Target, aldoketomutase: MPLIHTCYRIFEIERSVKFYEALGFEEVRRAPIRDEAINVFMNMPGDEGDGGPRLELTYNVGRDEPYDIGTGYGHIAITASDLDATLGRLAEQGIAPEKAPYRVREGGSRLCFVRDPDGYRIEIIEKVGPA

Starting design, an 88-residue minibinder: SEEEEKEAKRMRRAYGLFYAAMVSRANPEDLNSEVLQFMVKAAPYIRNEKDFKKFFREFEKYLKKKGKKKLVKLFESLSGENFIKAAQ

Predicted structure:
Amino acid sequence: MPLIHTCYRIFEIERSVKFYEALGFEEVRRAPIRDEAINVFMNMPGDEGDGGPRLELTYNVGRDEPYDIGTGYGHIAITASDLDATLGRLAEQGIAPEKAPYRVREGGSRLCFVRDPDGYRIEIIEKVGPA
Amino acid sequence: SEEEEKEAKRMRRAYGLFYAAMVSRANPEDLNSEVLQFMVKAAPYIRNEKDFKKFFREFEKYLKKKGKKKLVKLFESLSGENFIKAAQ
């Protein structure tokens, strides 16, 4: 029984969609919730199987203030086949990782952390696919 | 205008290619948070080739001021014209 999705409350739709597209996500659908909100569903290629879209972005109509993420939130993690290219696409949006890519141990995968436009941390772990 | 936005989009892509080259080749100890922030804070102001070339001059001056000798060497080996061409 798979995990279905993580939900993030976002302040602006197109800004967040553009960020997650740079990470390799694709928008699957967009659904209004009465006059109150818009849910944007995004998924990675290859996650089309069971459980549906992995990412739900919720825009609440009429909110004037950014969200406070608090102190207890951690992160989600994704893989990238070309971490440098991913970071280049993020740089086009003025977004830098917290620090340059690094390895936790010798011979391990390169990784870094970025924050999305609303402050949610994303761990990006480089995984070079089969050639 | 639409033409100005097309040029700005092209220049942001050129900047992204430059950024990718730096993070792939630089020593992480040298390319620290402070340097990364200097680089990405420039992105909104790079809308044409003149802005891109101005950034290149300012970034080199910044790296020299910070004593980032290896990073200066890497940066000087890169050509802003190559990234502008690649972004076509």
């Amino acid at each position: 029984m798979p995990l279905i999705h993580t939900c993030y409350r976002i302040f602006e739709i197109e800004r967040s969609v553009k960020f997650y597209e740079a990470l390799g996500f694709e928008e699957v659908r967009r659904a209004p919730i009465r006059d109150e909100a818009i849910n944007v569903f995004m998924n990675m290629p290859g996650d089309e199987g069971d459980g549906g879209p992995r990412l739900e972005l919720t825009y609440n109509v009429g909110r004037d203030e950014p969200y406070d993420i608090g102190t207890g939130y951690g992160h989600i993690a994704i893989t990238a086949s070309d971490l440098d290219a991913t970071l280049g696409r993020l740089a086009e949006q003025g977004i830098a990782p917290e620090k340059a890519p690094y390895r936790v141990r010798e011979g391990g995968s390169r990784l870094c952390f970025v924050r999305d436009p609303d402050g949610y941390r994303i761990e990006i772990i480089e995984k070079v696919g089969p050639a | 205008s639409e033409e100005e936005e097309k040029e700005a989009k092209r220049m942001r892509r050129a900047y992204g290619l430059f950024y990718a080259a730096m993070v792939s080749r630089a020593n992480p100890e040298d390319l620290n948070s402070e340097v990364l922030q200097f680089m990405v804070k420039a992105a909104p102001y790079i809308r044409n080739e003149k802005d891109f070339k101005k950034f290149f001059r300012e970034f080199e001056k910044y790296l020299k001021k910070k004593g980032k000798k290896k990073l200066v060497k890497l940066f000087e080996s890169l050509s802003g014209e190559n990234f502008i061409k690649a972004a076509q």

The site on the target has a helical part (D84, A85, L87, G88, A91 and E92) and a loop running from G94 to P101. On the binder's first helix, Y15 rests against target A91, Y19 against L87, A91 and P97, and both V23 and S24 against D84. Its second helix meets the target loop, with L36 on K99 and A100, and V40 on G94 and A96.

All structures and effects described here are model predictions, and none has been tested by experiment. Each step makes one mutation in the running best, initially the starting design.

## Step 1: A20Y

Binder A20, on the first helix, only grazes target D84 and G88. Changing it to tyrosine is expected to hurt. The variant cannot be placed reliably on the target, possibly because an aromatic ring needs more room than there is beside the target helix.

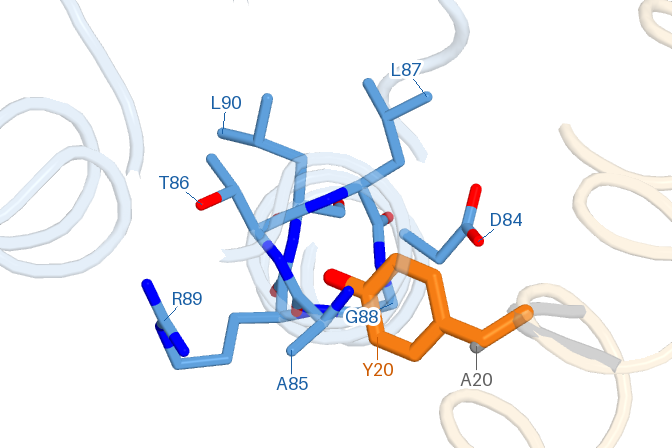
A20Y overlaid on the earlier pose near target D84, L87 and G88, with the old side chain in gray, the new one in orange and target residues in blue. In every panel, a dashed line is a polar contact in that particular model; only those that persist from model to model count as bonds in the text.

## Step 2: V23R

Arginine replaces binder V23, which lies against target D84 from the first helix. Predicted affinity decreases, and no clear binding arrangement emerges. Although arginine could pair with an aspartate, a compact nonpolar side chain may fit this spot better.

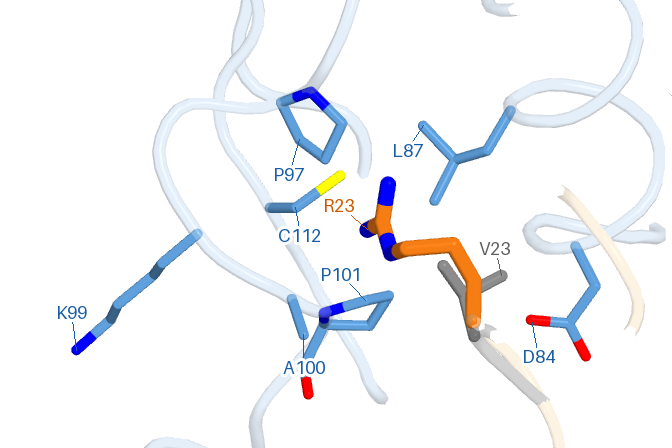
V23R overlaid on the earlier pose, with target D84, L87, P97 and P101.

## Step 3: P28W

Binder P28 sits in a loop, lightly touching target A100 and P101. Tryptophan here comes out behind in the prediction. Its contacts are uncertain; the large ring may be hard to accommodate, or the loop may need proline's rigidity.

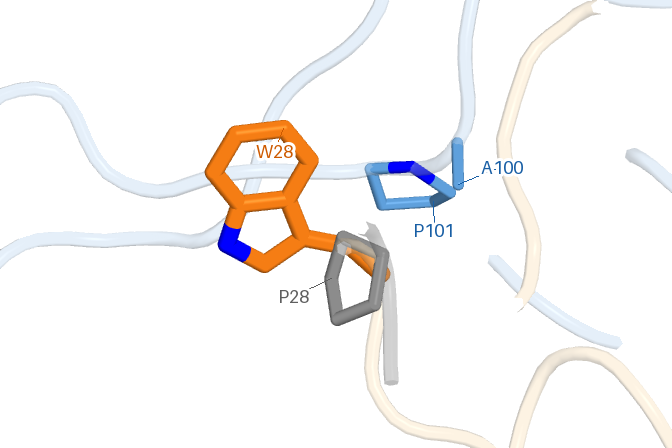
P28W beside target A100 and P101.

## Step 4: L36R

On the binder's second helix, L36 leans on target K99 and A100. Mutating it to arginine gives a predicted loss, with no dependable model of the complex. Leucine probably suits the alanine methyl and the hydrocarbon stretch of the lysine, whereas arginine brings a like charge close to K99.

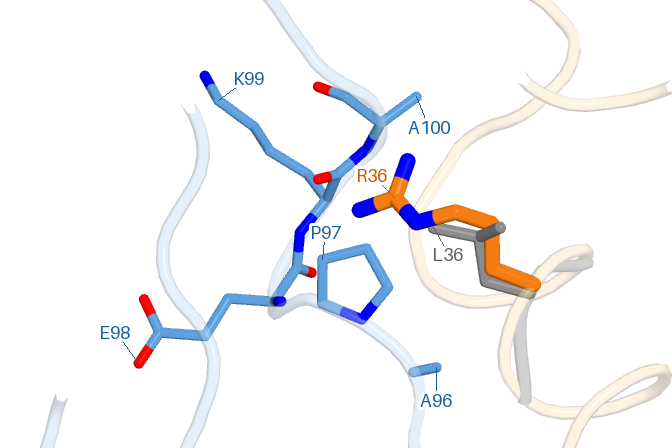
L36R superimposed on the earlier pose along target A96 to A100.

## Step 5: P28L

Leucine now takes the place of binder P28, at the fringe of target A100 and P101. This is expected to hurt, and the binder's placement is again unresolved. With two different hydrophobic replacements behind, proline's value may lie in shaping the binder loop.

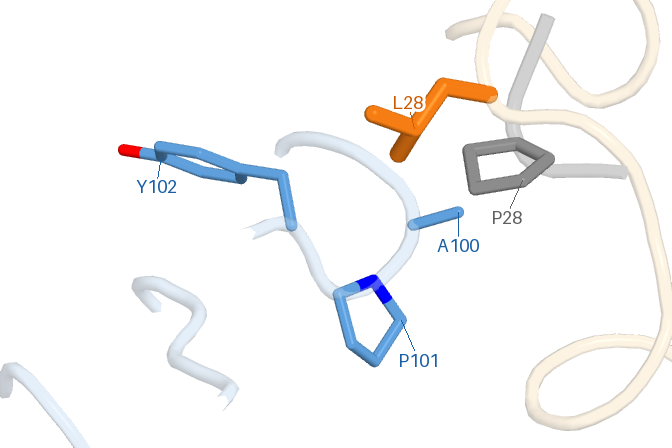
P28L with target A100, P101 and Y102.

## Step 6: R12G

Binder R12, on the first helix, makes marginal contact with target E92. With glycine in its place, predicted affinity decreases. There is no reliable pose to inspect, but glycine removes a positive charge near a glutamate and tends to destabilize helices, and either could matter.

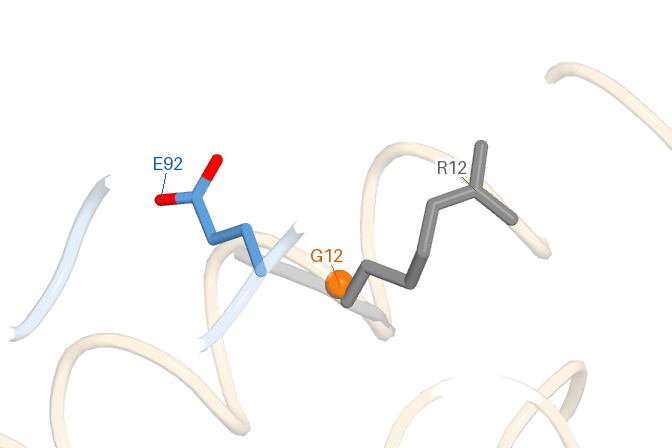
R12G overlaid on the earlier pose next to target E92.

## Step 7: R13A

The neighboring binder residue, R13, also brushes target E92. Shortening it to alanine is a predicted loss, so the starting design remains the running best. The bound geometry is uncertain. Since alanine is comfortable in helices, the missing long, charged side chain is a likelier cause than a disturbed backbone.

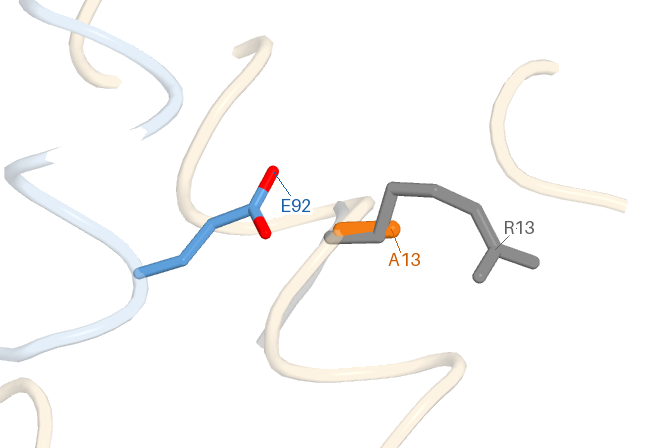
R13A superimposed on the earlier pose near target E92.

## Step 8: V40A

Binder V40, on the second helix, sits against target G94 and A96. Replacing it with alanine gives a large predicted gain, and V40A is carried forward. A40 keeps both contacts and adds target I95, while binder Y19 gains contact with target G88. The branched valine may have been holding the binder away from the loop, with a lone methyl letting both helices settle closer.

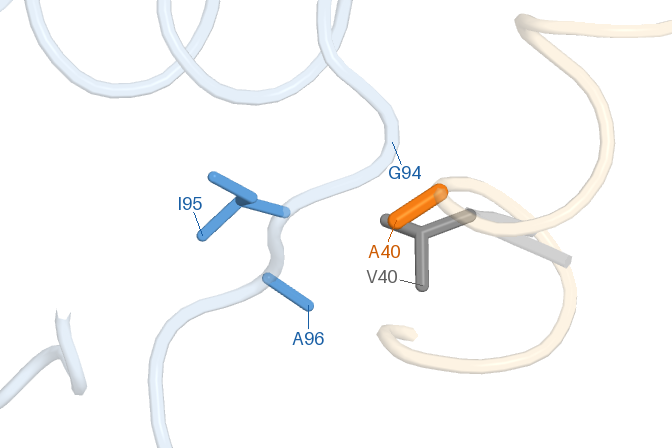
V40A with target G94, I95 and A96.

## Step 9: A40R

Binder A40, now resting on target G94, I95 and A96, becomes arginine. Predicted affinity decreases sharply against the running best. The variant finds no convincing pose, consistent with too little space here for a long, charged side chain.

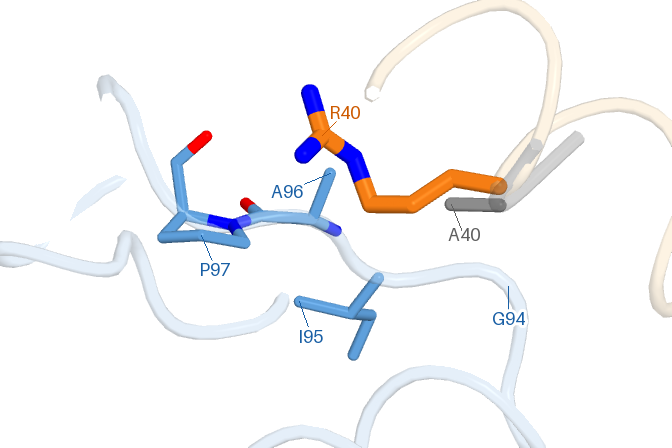
A40R overlaid on the earlier pose along target G94 to P97.

## Step 10: A40T

Threonine replaces the same binder alanine facing target G94, I95 and A96. It comes out far behind in the prediction. T40 touches the same residues, so the contacts alone do not explain the loss. Threonine branches near the backbone just as valine does, which suggests that even this much bulk prevents a close fit.

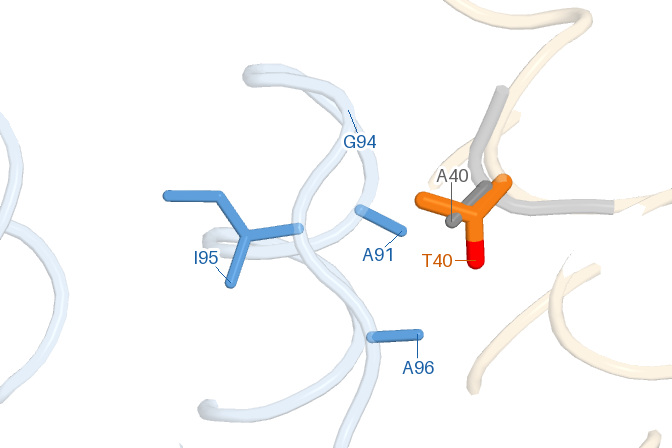
A40T with target A91, G94, I95 and A96.

## Step 11: Y19W

From the binder's first helix, Y19 lies across target L87, G88 and A91. Tryptophan in its place is expected to hurt considerably, and its contacts cannot be assigned with confidence. The small glycine and alanine probably offer a shallow surface that fits tyrosine better than the broader fused rings.

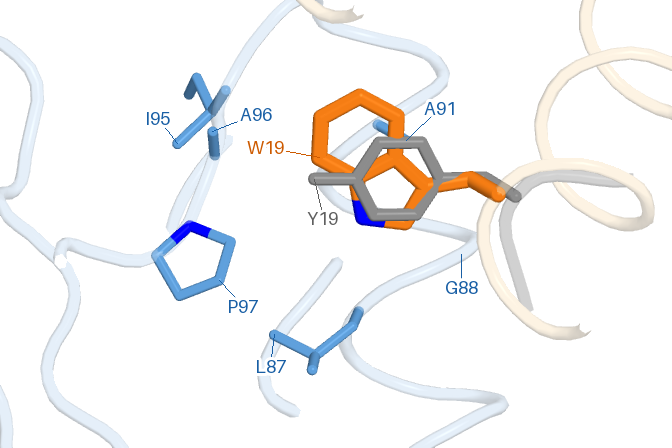
Y19W among target L87, G88, A91 and P97.

## Step 12: S24K

Binder S24, on the first helix, lies against target D84 and hydrogen-bonds to it. With lysine here, predicted affinity increases, and S24K joins V40A in the running best. K24 stays in contact with D84 but lacks the hydrogen bond. Attraction between opposite charges may more than compensate, although no specific salt bridge is seen.

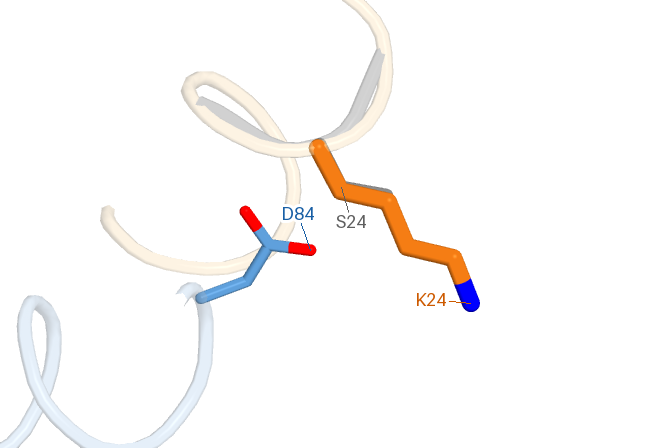
S24K beside target D84.

## Step 13: R13K

Binder R13, still just reaching target E92, becomes lysine. Predicted affinity is essentially unchanged, and the running best keeps arginine. K13 makes the same light contact. Together with the alanine result, this suggests that either long, positive side chain serves here.

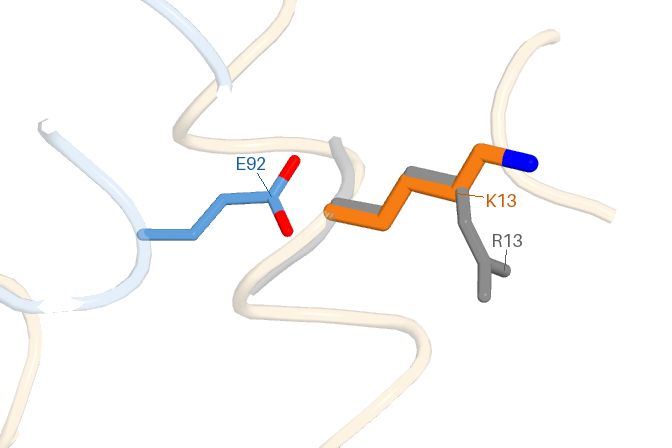
R13K beside target E92.

## Step 14: G80N

G80 lies on the binder's fifth helix and has no persistent contact with the target. Asparagine comes out level in the prediction and is not kept. N80 also stays clear of the target, which probably accounts for the neutral result.

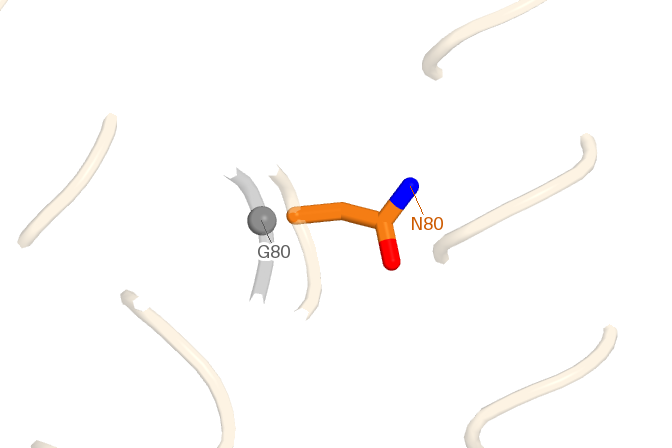
G80N, with no target residue near enough to show.

## Step 15: L36D

Aspartate replaces binder L36, which rests on target K99 and A100. The result is a large predicted loss, with no well-defined complex. A charge complementary to K99 apparently cannot substitute for leucine. Since both charge signs fare worse, nonpolar packing is the likely requirement.

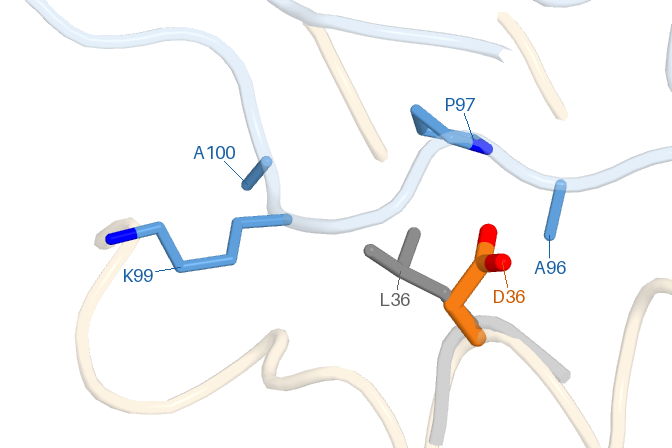
L36D overlaid on the earlier pose, with target A96, P97, K99 and A100.

## Step 16: I84V

Binder I84, on the fifth helix, makes no lasting target contact. Trimming it to valine leaves predicted affinity about the same, so isoleucine stays. The valine does not engage the target either, and losing a carbon here seems to be tolerated.

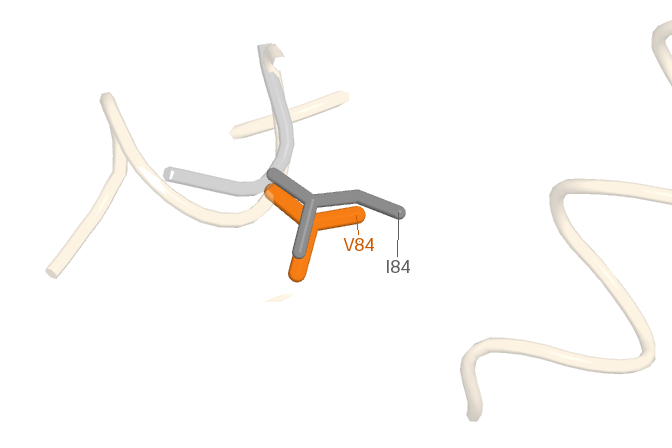
I84V in the binder, with no target residue close enough to draw.

## Step 17: R12H

Histidine replaces binder R12 at the edge of target E92. Predicted affinity decreases steeply. H12 still grazes E92, but binder Y19 loses its contact with target G88. Like glycine, the mostly neutral histidine lacks arginine's charge and reach, so R12 may help position the first helix more than its light contact implies.

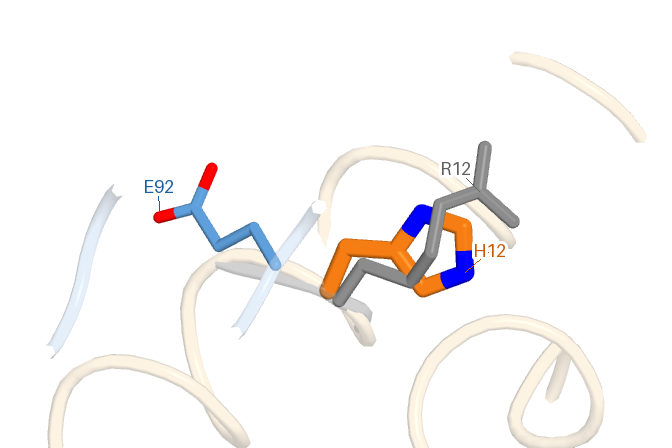
R12H beside target E92.

## Step 18: A40Y

In the running best, binder A40 lies against target G94 and A96. Tyrosine here is expected to hurt greatly. No trustworthy pose results, and crowding against the target loop is the likely cause, as with the other residues larger than alanine.

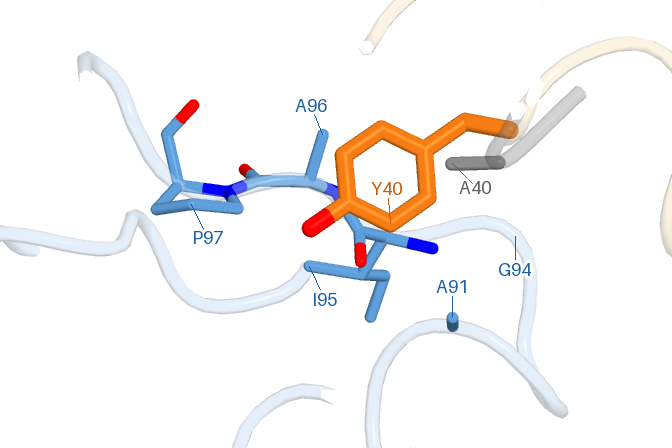
A40Y superimposed on the earlier pose, with target A91 and G94 to P97.

## Step 19: Y15H

Binder Y15, on the first helix, only skims target A91 in the running best. Histidine comes out ahead in the prediction, and Y15H is kept. H15 touches A91 just as lightly, so the contacts leave the gain unexplained. A smaller polar ring may simply sit more easily at this edge.

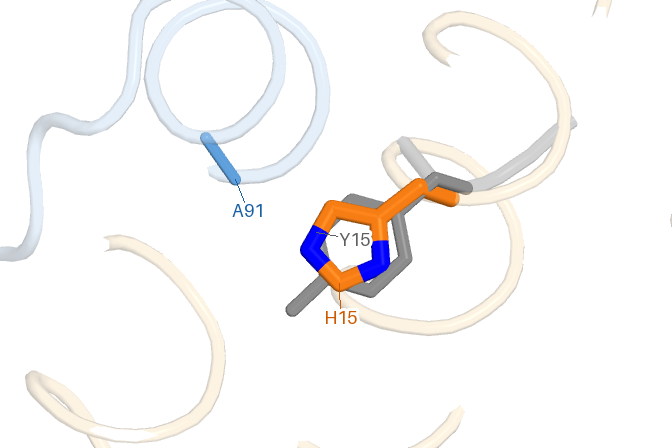
Y15H beside target A91.

## The overall best design

The best design combines Y15H, S24K and V40A: SEEEEKEAKRMRRAHGLFYAAMVKRANPEDLNSEVLQFMAKAAPYIRNEKDFKKFFREFEKYLKKKGKKKLVKLFESLSGENFIKAAQ

It comes out far ahead of the start in the prediction, and its interface is modelled with confidence. On the binder's first helix, Y19 covers target L87, G88 and A91, A20 and K24 meet D84, and V23 rests on P101. On the second, L36 contacts target K99 and A100, A40 fits against G94, I95 and A96, and A43 meets E92.

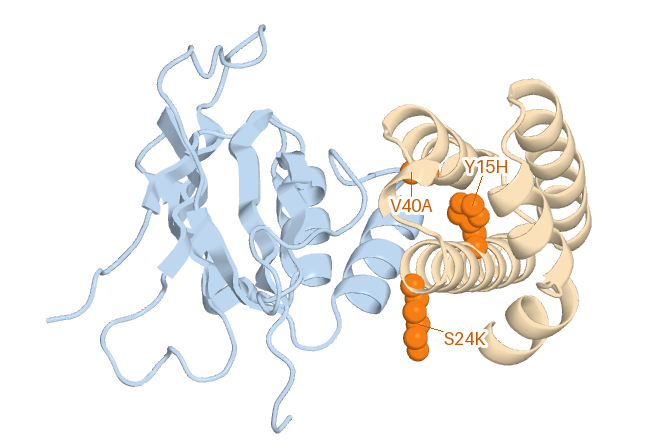
The whole final complex, with the target in pale blue, the binder in pale orange and side chains that differ from the start as orange spheres.

## What the target wants from a binder

The predictions favor two binder helices lying close against the target's helix and loop. The clearest preference is for alanine at binder position 40, opposite target G94 to A96, where valine, threonine, arginine and tyrosine all fall far behind. Around it, the favored binder residues are tyrosine over tryptophan at 19, nonpolar leucine at 36, small alanine at 20 and compact valine at 23, with proline in the loop at 28.

Near the target's acidic residues, the predictions favor positive charge at particular binder positions: lysine at 24 beside D84, and arginine at 12 with arginine or lysine at 13 near E92. Histidine is preferred to tyrosine at binder position 15, while the mutations tried at 80 and 84 make little difference. The changes to avoid in the binder are extra bulk at 19, 20 or 40, charge at 23 or 36, large hydrophobic replacements for P28, and loss of the positive side chains at 12 and 13.